Researcher: The target is a bacterial phosphotyrosine protein phosphatase I domain-containing protein: MTKVLFLCSKNKLRSPTAESIFSNVEGWEVYSAGISNDAEVHVSLEDIEWADYIFVMEKAHKKKLSSKFASAINSQPVISLDIPDSYEYMNKELIKMLKDKVPSLVR

The starting nanobody, numbered sequentially along its chain, is: QLQLVESGGGLVQAGGSLRLSCTASGSIYDVGWFRQGPGKEREFVAVIWGGDGAKYYVDSVKGRFTISRDNAKNTLYLQMNSLKSEDTAVYYCAARTKGSTRRFSYWGKGTRVTVSS

A model of the two together, with the target as the first chain:
Amino acid sequence: MTKVLFLCSKNKLRSPTAESIFSNVEGWEVYSAGISNDAEVHVSLEDIEWADYIFVMEKAHKKKLSSKFASAINSQPVISLDIPDSYEYMNKELIKMLKDKVPSLVR
Amino acid sequence: QLQLVESGGGLVQAGGSLRLSCTASGSIYDVGWFRQGPGKEREFVAVIWGGDGAKYYVDSVKGRFTISRDNAKNTLYLQMNSLKSEDTAVYYCAARTKGSTRRFSYWGKGTRVTVSS
Repeated sequence: MTKVLFLCSKNKLRSPTAESIFSNVEGWEVYSAGISNDAEVHVSLEDIEWADYIFVMEKAHKKKLSSKFASAINSQPVISLDIPDSYEYMNKELIKMLKDKVPSLVR
Repeated sequence: QLQLVESGGGLVQAGGSLRLSCTASGSIYDVGWFRQGPGKEREFVAVIWGGDGAKYYVDSVKGRFTISRDNAKNTLYLQMNSLKSEDTAVYYCAARTKGSTRRFSYWGKGTRVTVSS
């Protein structure tokens, strides 16, 4: 079971969309959260330690995650998908970008 | 443990309307409706985020379905108008409590909607 964590700032649009579309991938366990303290679901140290793969949406998210949670990040990759905050939840273009970028990055 | 109970499903003719209700045993924060049609995977229908009240719908139901809630009664609704045969499914209510770390941790057992021609 591959454990995949999707993060954006607020956990309202990009990361919940990723969770929704990848939740049915056989062999994956998928979760999403937000890095901001006011996120809809705020990320915890336990979430980061749980993950085999951590996807963030922007390079700034990766930097913020490293600064707040350095002790929980060991060998698991933290990968920026470079997807801007321009899309509503389950937007078709957002779904396409996620499907194009994510599967080839998970072994 | 939070419990969700759906009601209002049934048999309806195409073009008709139904209103689904979902009553929670306690406070709910993020809420939504999902459905599973015959031989299909469960799909997103509509959500309301607890923080800002924003609503989102799957494209196939926009303009026909309306999600709403009554926080005083811990109740979520789905008004379904202009029903089509492809709307035939088991409809599930789902929710997150404010203290929960997992999106849509609580699910109802579903209510069946059958749309006949």

Modeller: All structures, and all judgments of whether binding rises, falls or holds, are computed rather than measured.

Researcher: What does Y56N do to the binder's predicted affinity?

Modeller: Lowers it sharply. The binder's Y56 rests against target L13, E88 and Y89, whereas the asparagine variant has no reliable bound arrangement. A small polar group probably cannot replace that aromatic surface.

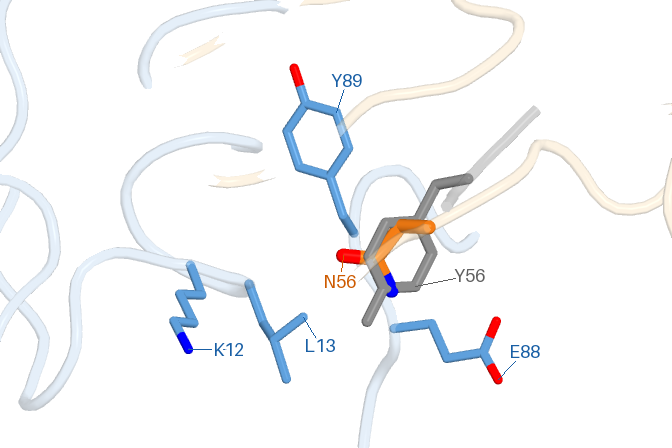
Y56N, with the old side chain gray, the new one orange, and target K12, L13, E88 and Y89 blue. Only one of the repeated predictions is pictured each time, with dashes for its possible hydrogen bonds; the text goes by what most predictions agree on, which may be fewer bonds.

Researcher: I only have budget for variants predicted to improve binding. Does W49D qualify?

Modeller: It doesn't; predicted binding goes down. Tryptophan hydrogen-bonds to the target's K12 backbone and lies against K12 and Y89. Aspartate lacks both ring and donor, which may explain why its docking is uncertain.

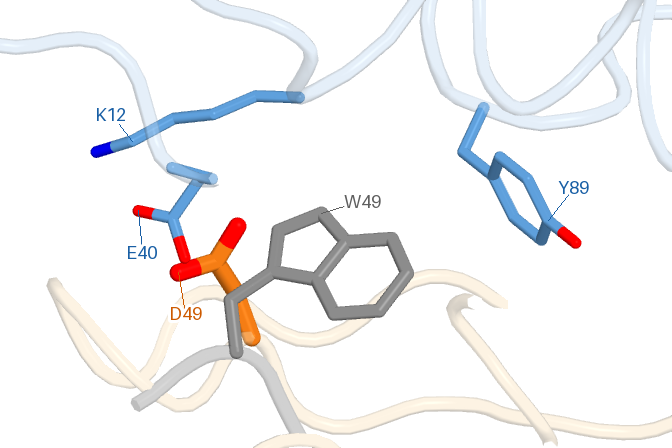
W49D beside target K12, E40 and Y89.

Researcher: What's the verdict on D52Y with R96Y?

Modeller: Unfavourable, with much weaker predicted binding. Binder D52 and R96 form salt bridges with target K12 and E40, respectively. Neutral tyrosines cannot, and no convincing complex emerges, though neither substitution can be blamed alone.

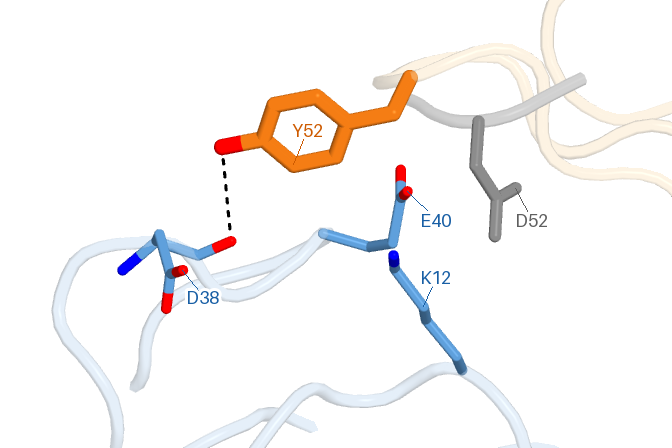
D52Y beside target K12, D38 and E40.

Researcher: Does R103I gain or lose affinity compared with the starting design?

Modeller: It gains predicted affinity and becomes the current lead. Arginine hydrogen-bonds to target N11 and touches P16. Isoleucine fits against target P16, E19 and Y89, with a backbone hydrogen bond to E19. This partly helical patch seems to suit a branched hydrophobic group. Elsewhere, binder W49 gains contact with target P16, while binder D59 loses its salt bridge to K92.

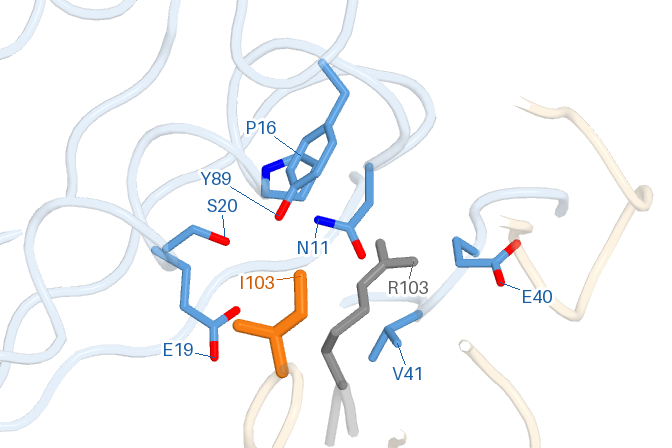
R103I among target N11, P16, E19 and Y89.

Researcher: Is G51D with I103V bad news for binding?

Modeller: Yes, predicted binding suffers. Glycine's backbone bond to target E40 gives way to a salt bridge with K12, but aspartate also sits near E40's negative charge. The shorter valine still touches target E19 while losing P16 and Y89. The binder shifts too, so the cause is hard to isolate.

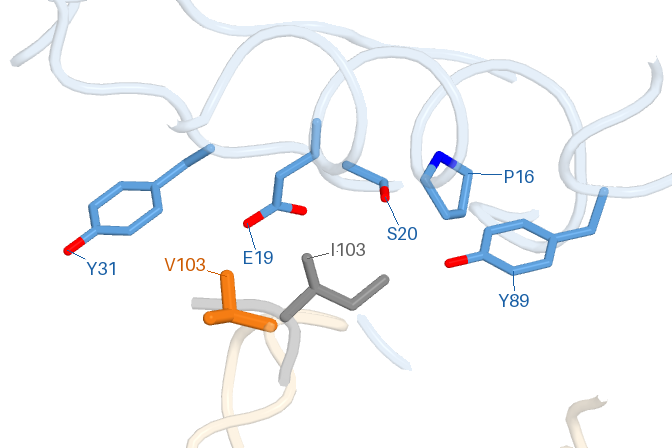
I103V near target P16, E19 and Y89.

Researcher: What does W49F do to predicted affinity?

Modeller: Lowers it. Tryptophan touches target K12, P16, E40 and Y89 and bonds to the K12 backbone; phenylalanine keeps only Y89. Binder Y29, D30 and G50 also lose contacts with target E40, suggesting that tryptophan supports the surrounding interface.

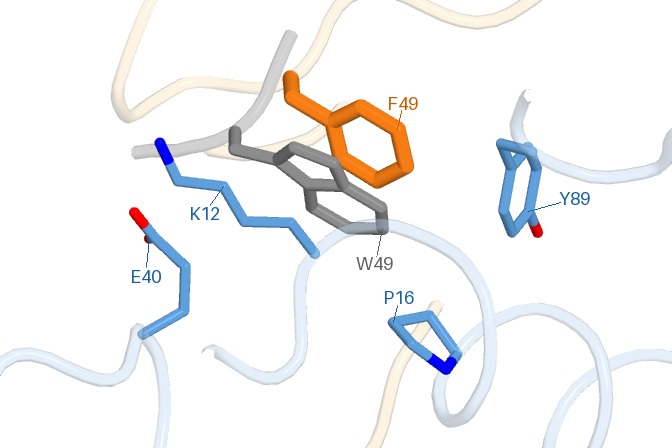
W49F among target K12, P16, E40 and Y89.

Researcher: Does G99P qualify for my budget?

Modeller: It qualifies; computed binding goes up, and it joins the current lead. Glycine has no lasting contact, whereas proline touches target V41 and makes a backbone hydrogen bond to Y31. Its ring may also stiffen the binder's loop. Binder F104 takes over from I103 against target Y89.

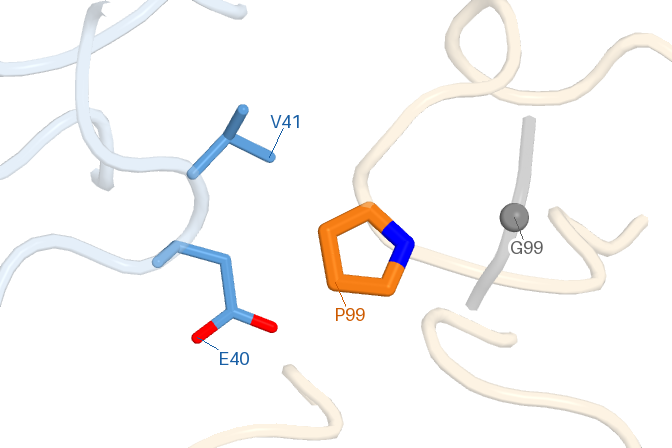
G99P near target E40 and V41, with the old binder laid onto the new pose.

Researcher: What's the verdict on R96K?

Modeller: Unfavourable, with far weaker modelled binding. Arginine only grazes target E19 and V41 in the current lead, yet the lysine variant cannot be placed confidently despite keeping the charge. Those light contacts don't explain so large a loss.

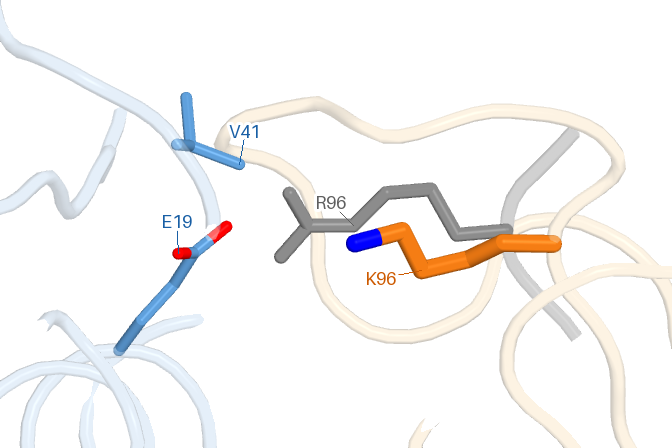
R96K beside target E19 and V41.

Researcher: Does D52W gain or lose affinity against the current lead?

Modeller: It loses a great deal of predicted affinity. Aspartate pairs with target K12, despite the like charge of nearby E40. Tryptophan yields no dependable docking, plausibly because it removes that salt bridge and adds bulk.

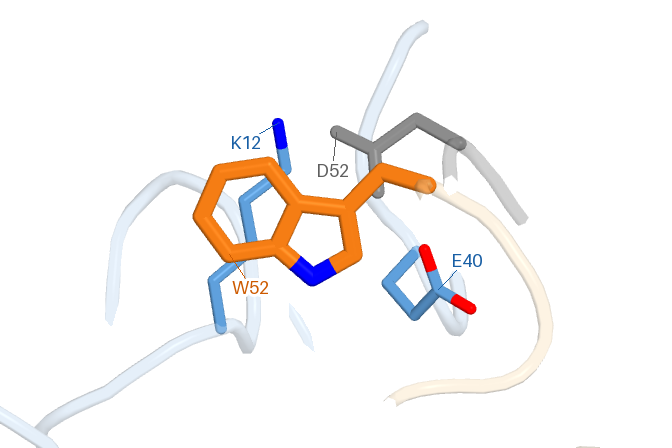
D52W beside target K12 and E40.

Researcher: Is D30L bad news for binding?

Modeller: Yes, predicted binding suffers badly. Aspartate touches target E40 despite their matching charges, while leucine finds no steady partner. Binder W49 and G50 also lose their hydrogen bonds to target K12 and E40. That disruption apparently outweighs any relief from repulsion.

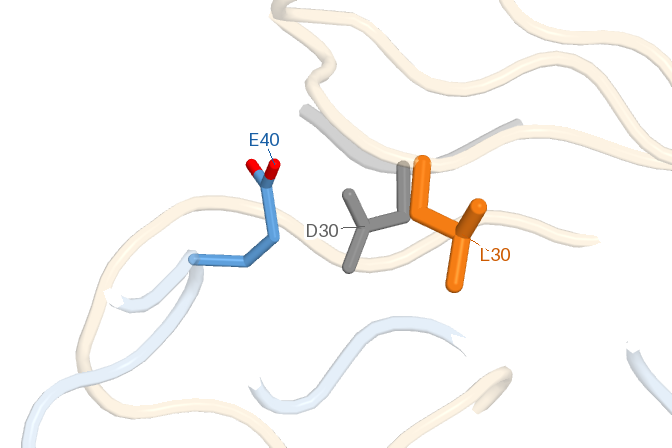
D30L beside target E40.

Researcher: What do P99V and I103N together do to predicted affinity?

Modeller: Lower it greatly. Valine loses proline's contacts with target Y31 and V41. Asparagine retains target E19 and adds hydrogen bonds to S20 and Y89, but gives up P16, and binder F104 leaves Y89. The new polar bonds seem not to repay the combined losses.

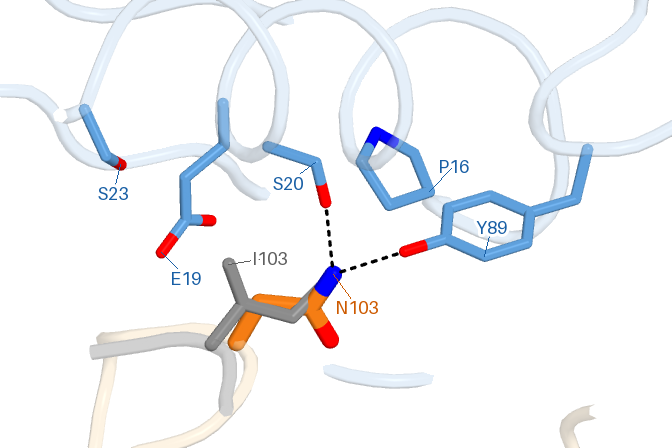
I103N among target P16, E19, S20 and Y89.

Researcher: Does D52F with Y56F earn a place in my budget?

Modeller: It doesn't; expected binding falls steeply. F52 lies against target D38 and E40 instead of pairing with K12. F56, lacking the hydroxyl, keeps target L13 but loses E88. The missing salt bridge is a plausible contributor, though the two effects aren't separated.

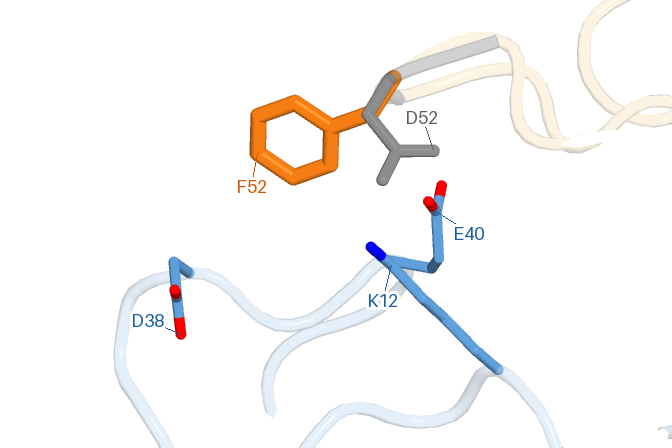
D52F beside target K12, D38 and E40.

Researcher: What's the verdict on W49Y?

Modeller: Unfavourable: predicted binding is much weaker. Tryptophan's hydrogen bond to target K12 and its packing across K12, P16, E40 and Y89 give way to an uncertain placement. Tyrosine is also an aromatic donor, so the indole's size and geometry probably matter.

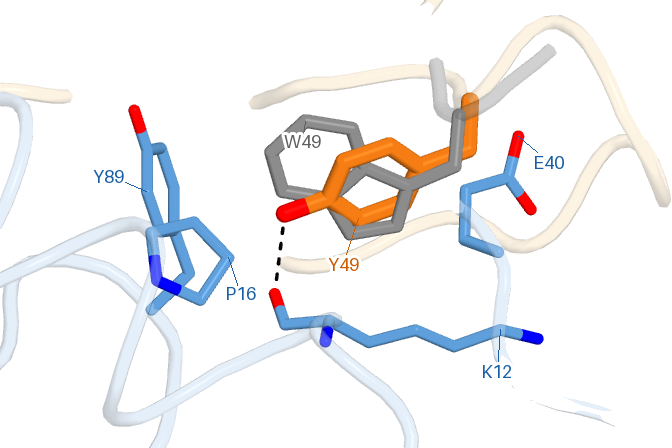
W49Y among target K12, P16, E40 and Y89.

Researcher: Explain whether I28T with G51S gains or loses affinity.

Modeller: It gains predicted affinity, and both substitutions enter the current lead. Serine keeps glycine's backbone bond to target E40 and adds hydrogen bonds to K12 and E40; a neutral hydroxyl can partner either charge. Binder position 28 has no persistent contact before or after, so serine is the likelier contributor, though no variant isolates it.

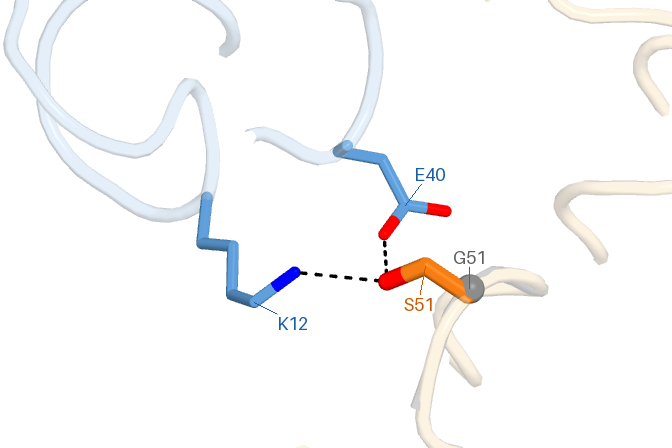
G51S beside target K12 and E40.

Researcher: On this current lead, is W49F bad news for binding?

Modeller: Yes, modelled binding suffers heavily. Phenylalanine now keeps contact with target K12, E40 and Y89, but misses P16 and the K12 backbone bond. Binder P99 also loses target V41. Aromatic packing alone appears insufficient.

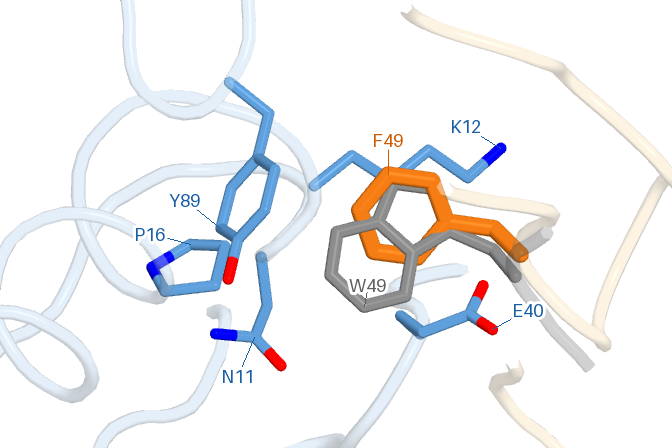
W49F among target N11, K12, P16, E40 and Y89.

Researcher: What do P99W and T101M do to predicted affinity?

Modeller: Lower it. Threonine only brushes target Y31, while methionine settles against Y31 and W50. However, tryptophan loses proline's hold on target Y31 and V41, and binder I103 leaves P16. Those losses may outweigh the added packing.

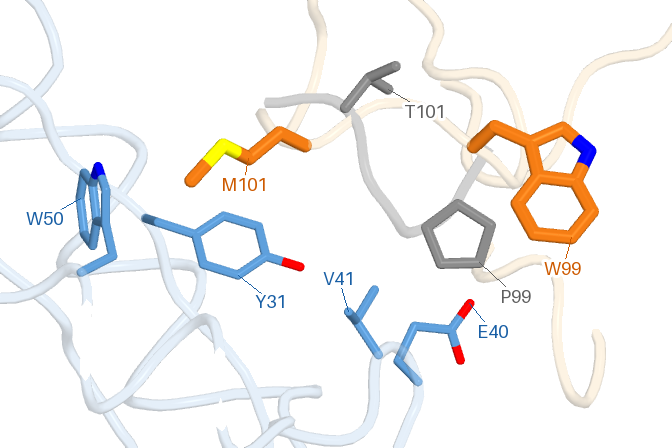
P99W and T101M near target Y31, E40, V41 and W50.

Researcher: Does R102H qualify as an improvement?

Modeller: It doesn't; predicted binding is about flat, so arginine stays. Its salt bridge with target E29 is exchanged for histidine's hydrogen bond to the V30 backbone and contact with Y31, apparently an even trade along this strand.

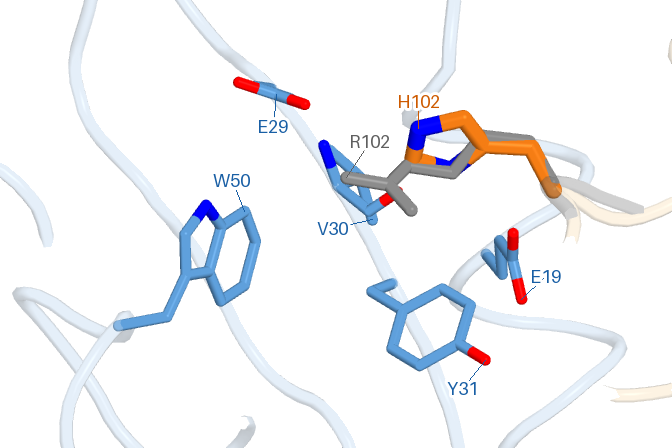
R102H beside target E29, V30 and Y31.

Researcher: Which design is best overall?

Modeller: The one carrying I28T, G51S, G99P and R103I, predicted to bind far better than the start, with a confidently modelled interface: QLQLVESGGGLVQAGGSLRLSCTASGSTYDVGWFRQGPGKEREFVAVIWGSDGAKYYVDSVKGRFTISRDNAKNTLYLQMNSLKSEDTAVYYCAARTKPSTRIFSYWGKGTRVTVSS

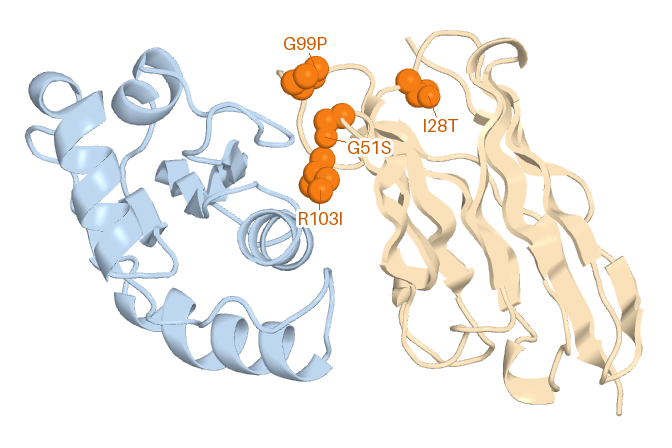
The final complex, with the target pale blue, the binder pale orange and side chains that differ from the start as orange spheres.

Researcher: What does this target want from a binder?

Modeller: Around the target's loop residues K12 and E40, the predictions favour tryptophan at binder position 49, a small neutral hydrogen-bonding residue at 51, and aspartates at 30 and 52. They favour tyrosine at 56 against target L13, E88 and Y89, with binder F44, V47 and F104 also covering Y89. Isoleucine at 103 suits the target helix at P16 and E19, and proline at 99 suits target Y31 and V41. Arginine is preferred at 96, where it ends up paired with target E19, while 102 accepts arginine or histidine.

The predictions discourage smaller aromatics at 49, bulky aromatics at 52, asparagine at 56 and lysine at 96. They also caution against assuming that removing a like-charge contact or adding hydrogen bonds will help when neighbouring contacts are lost in exchange.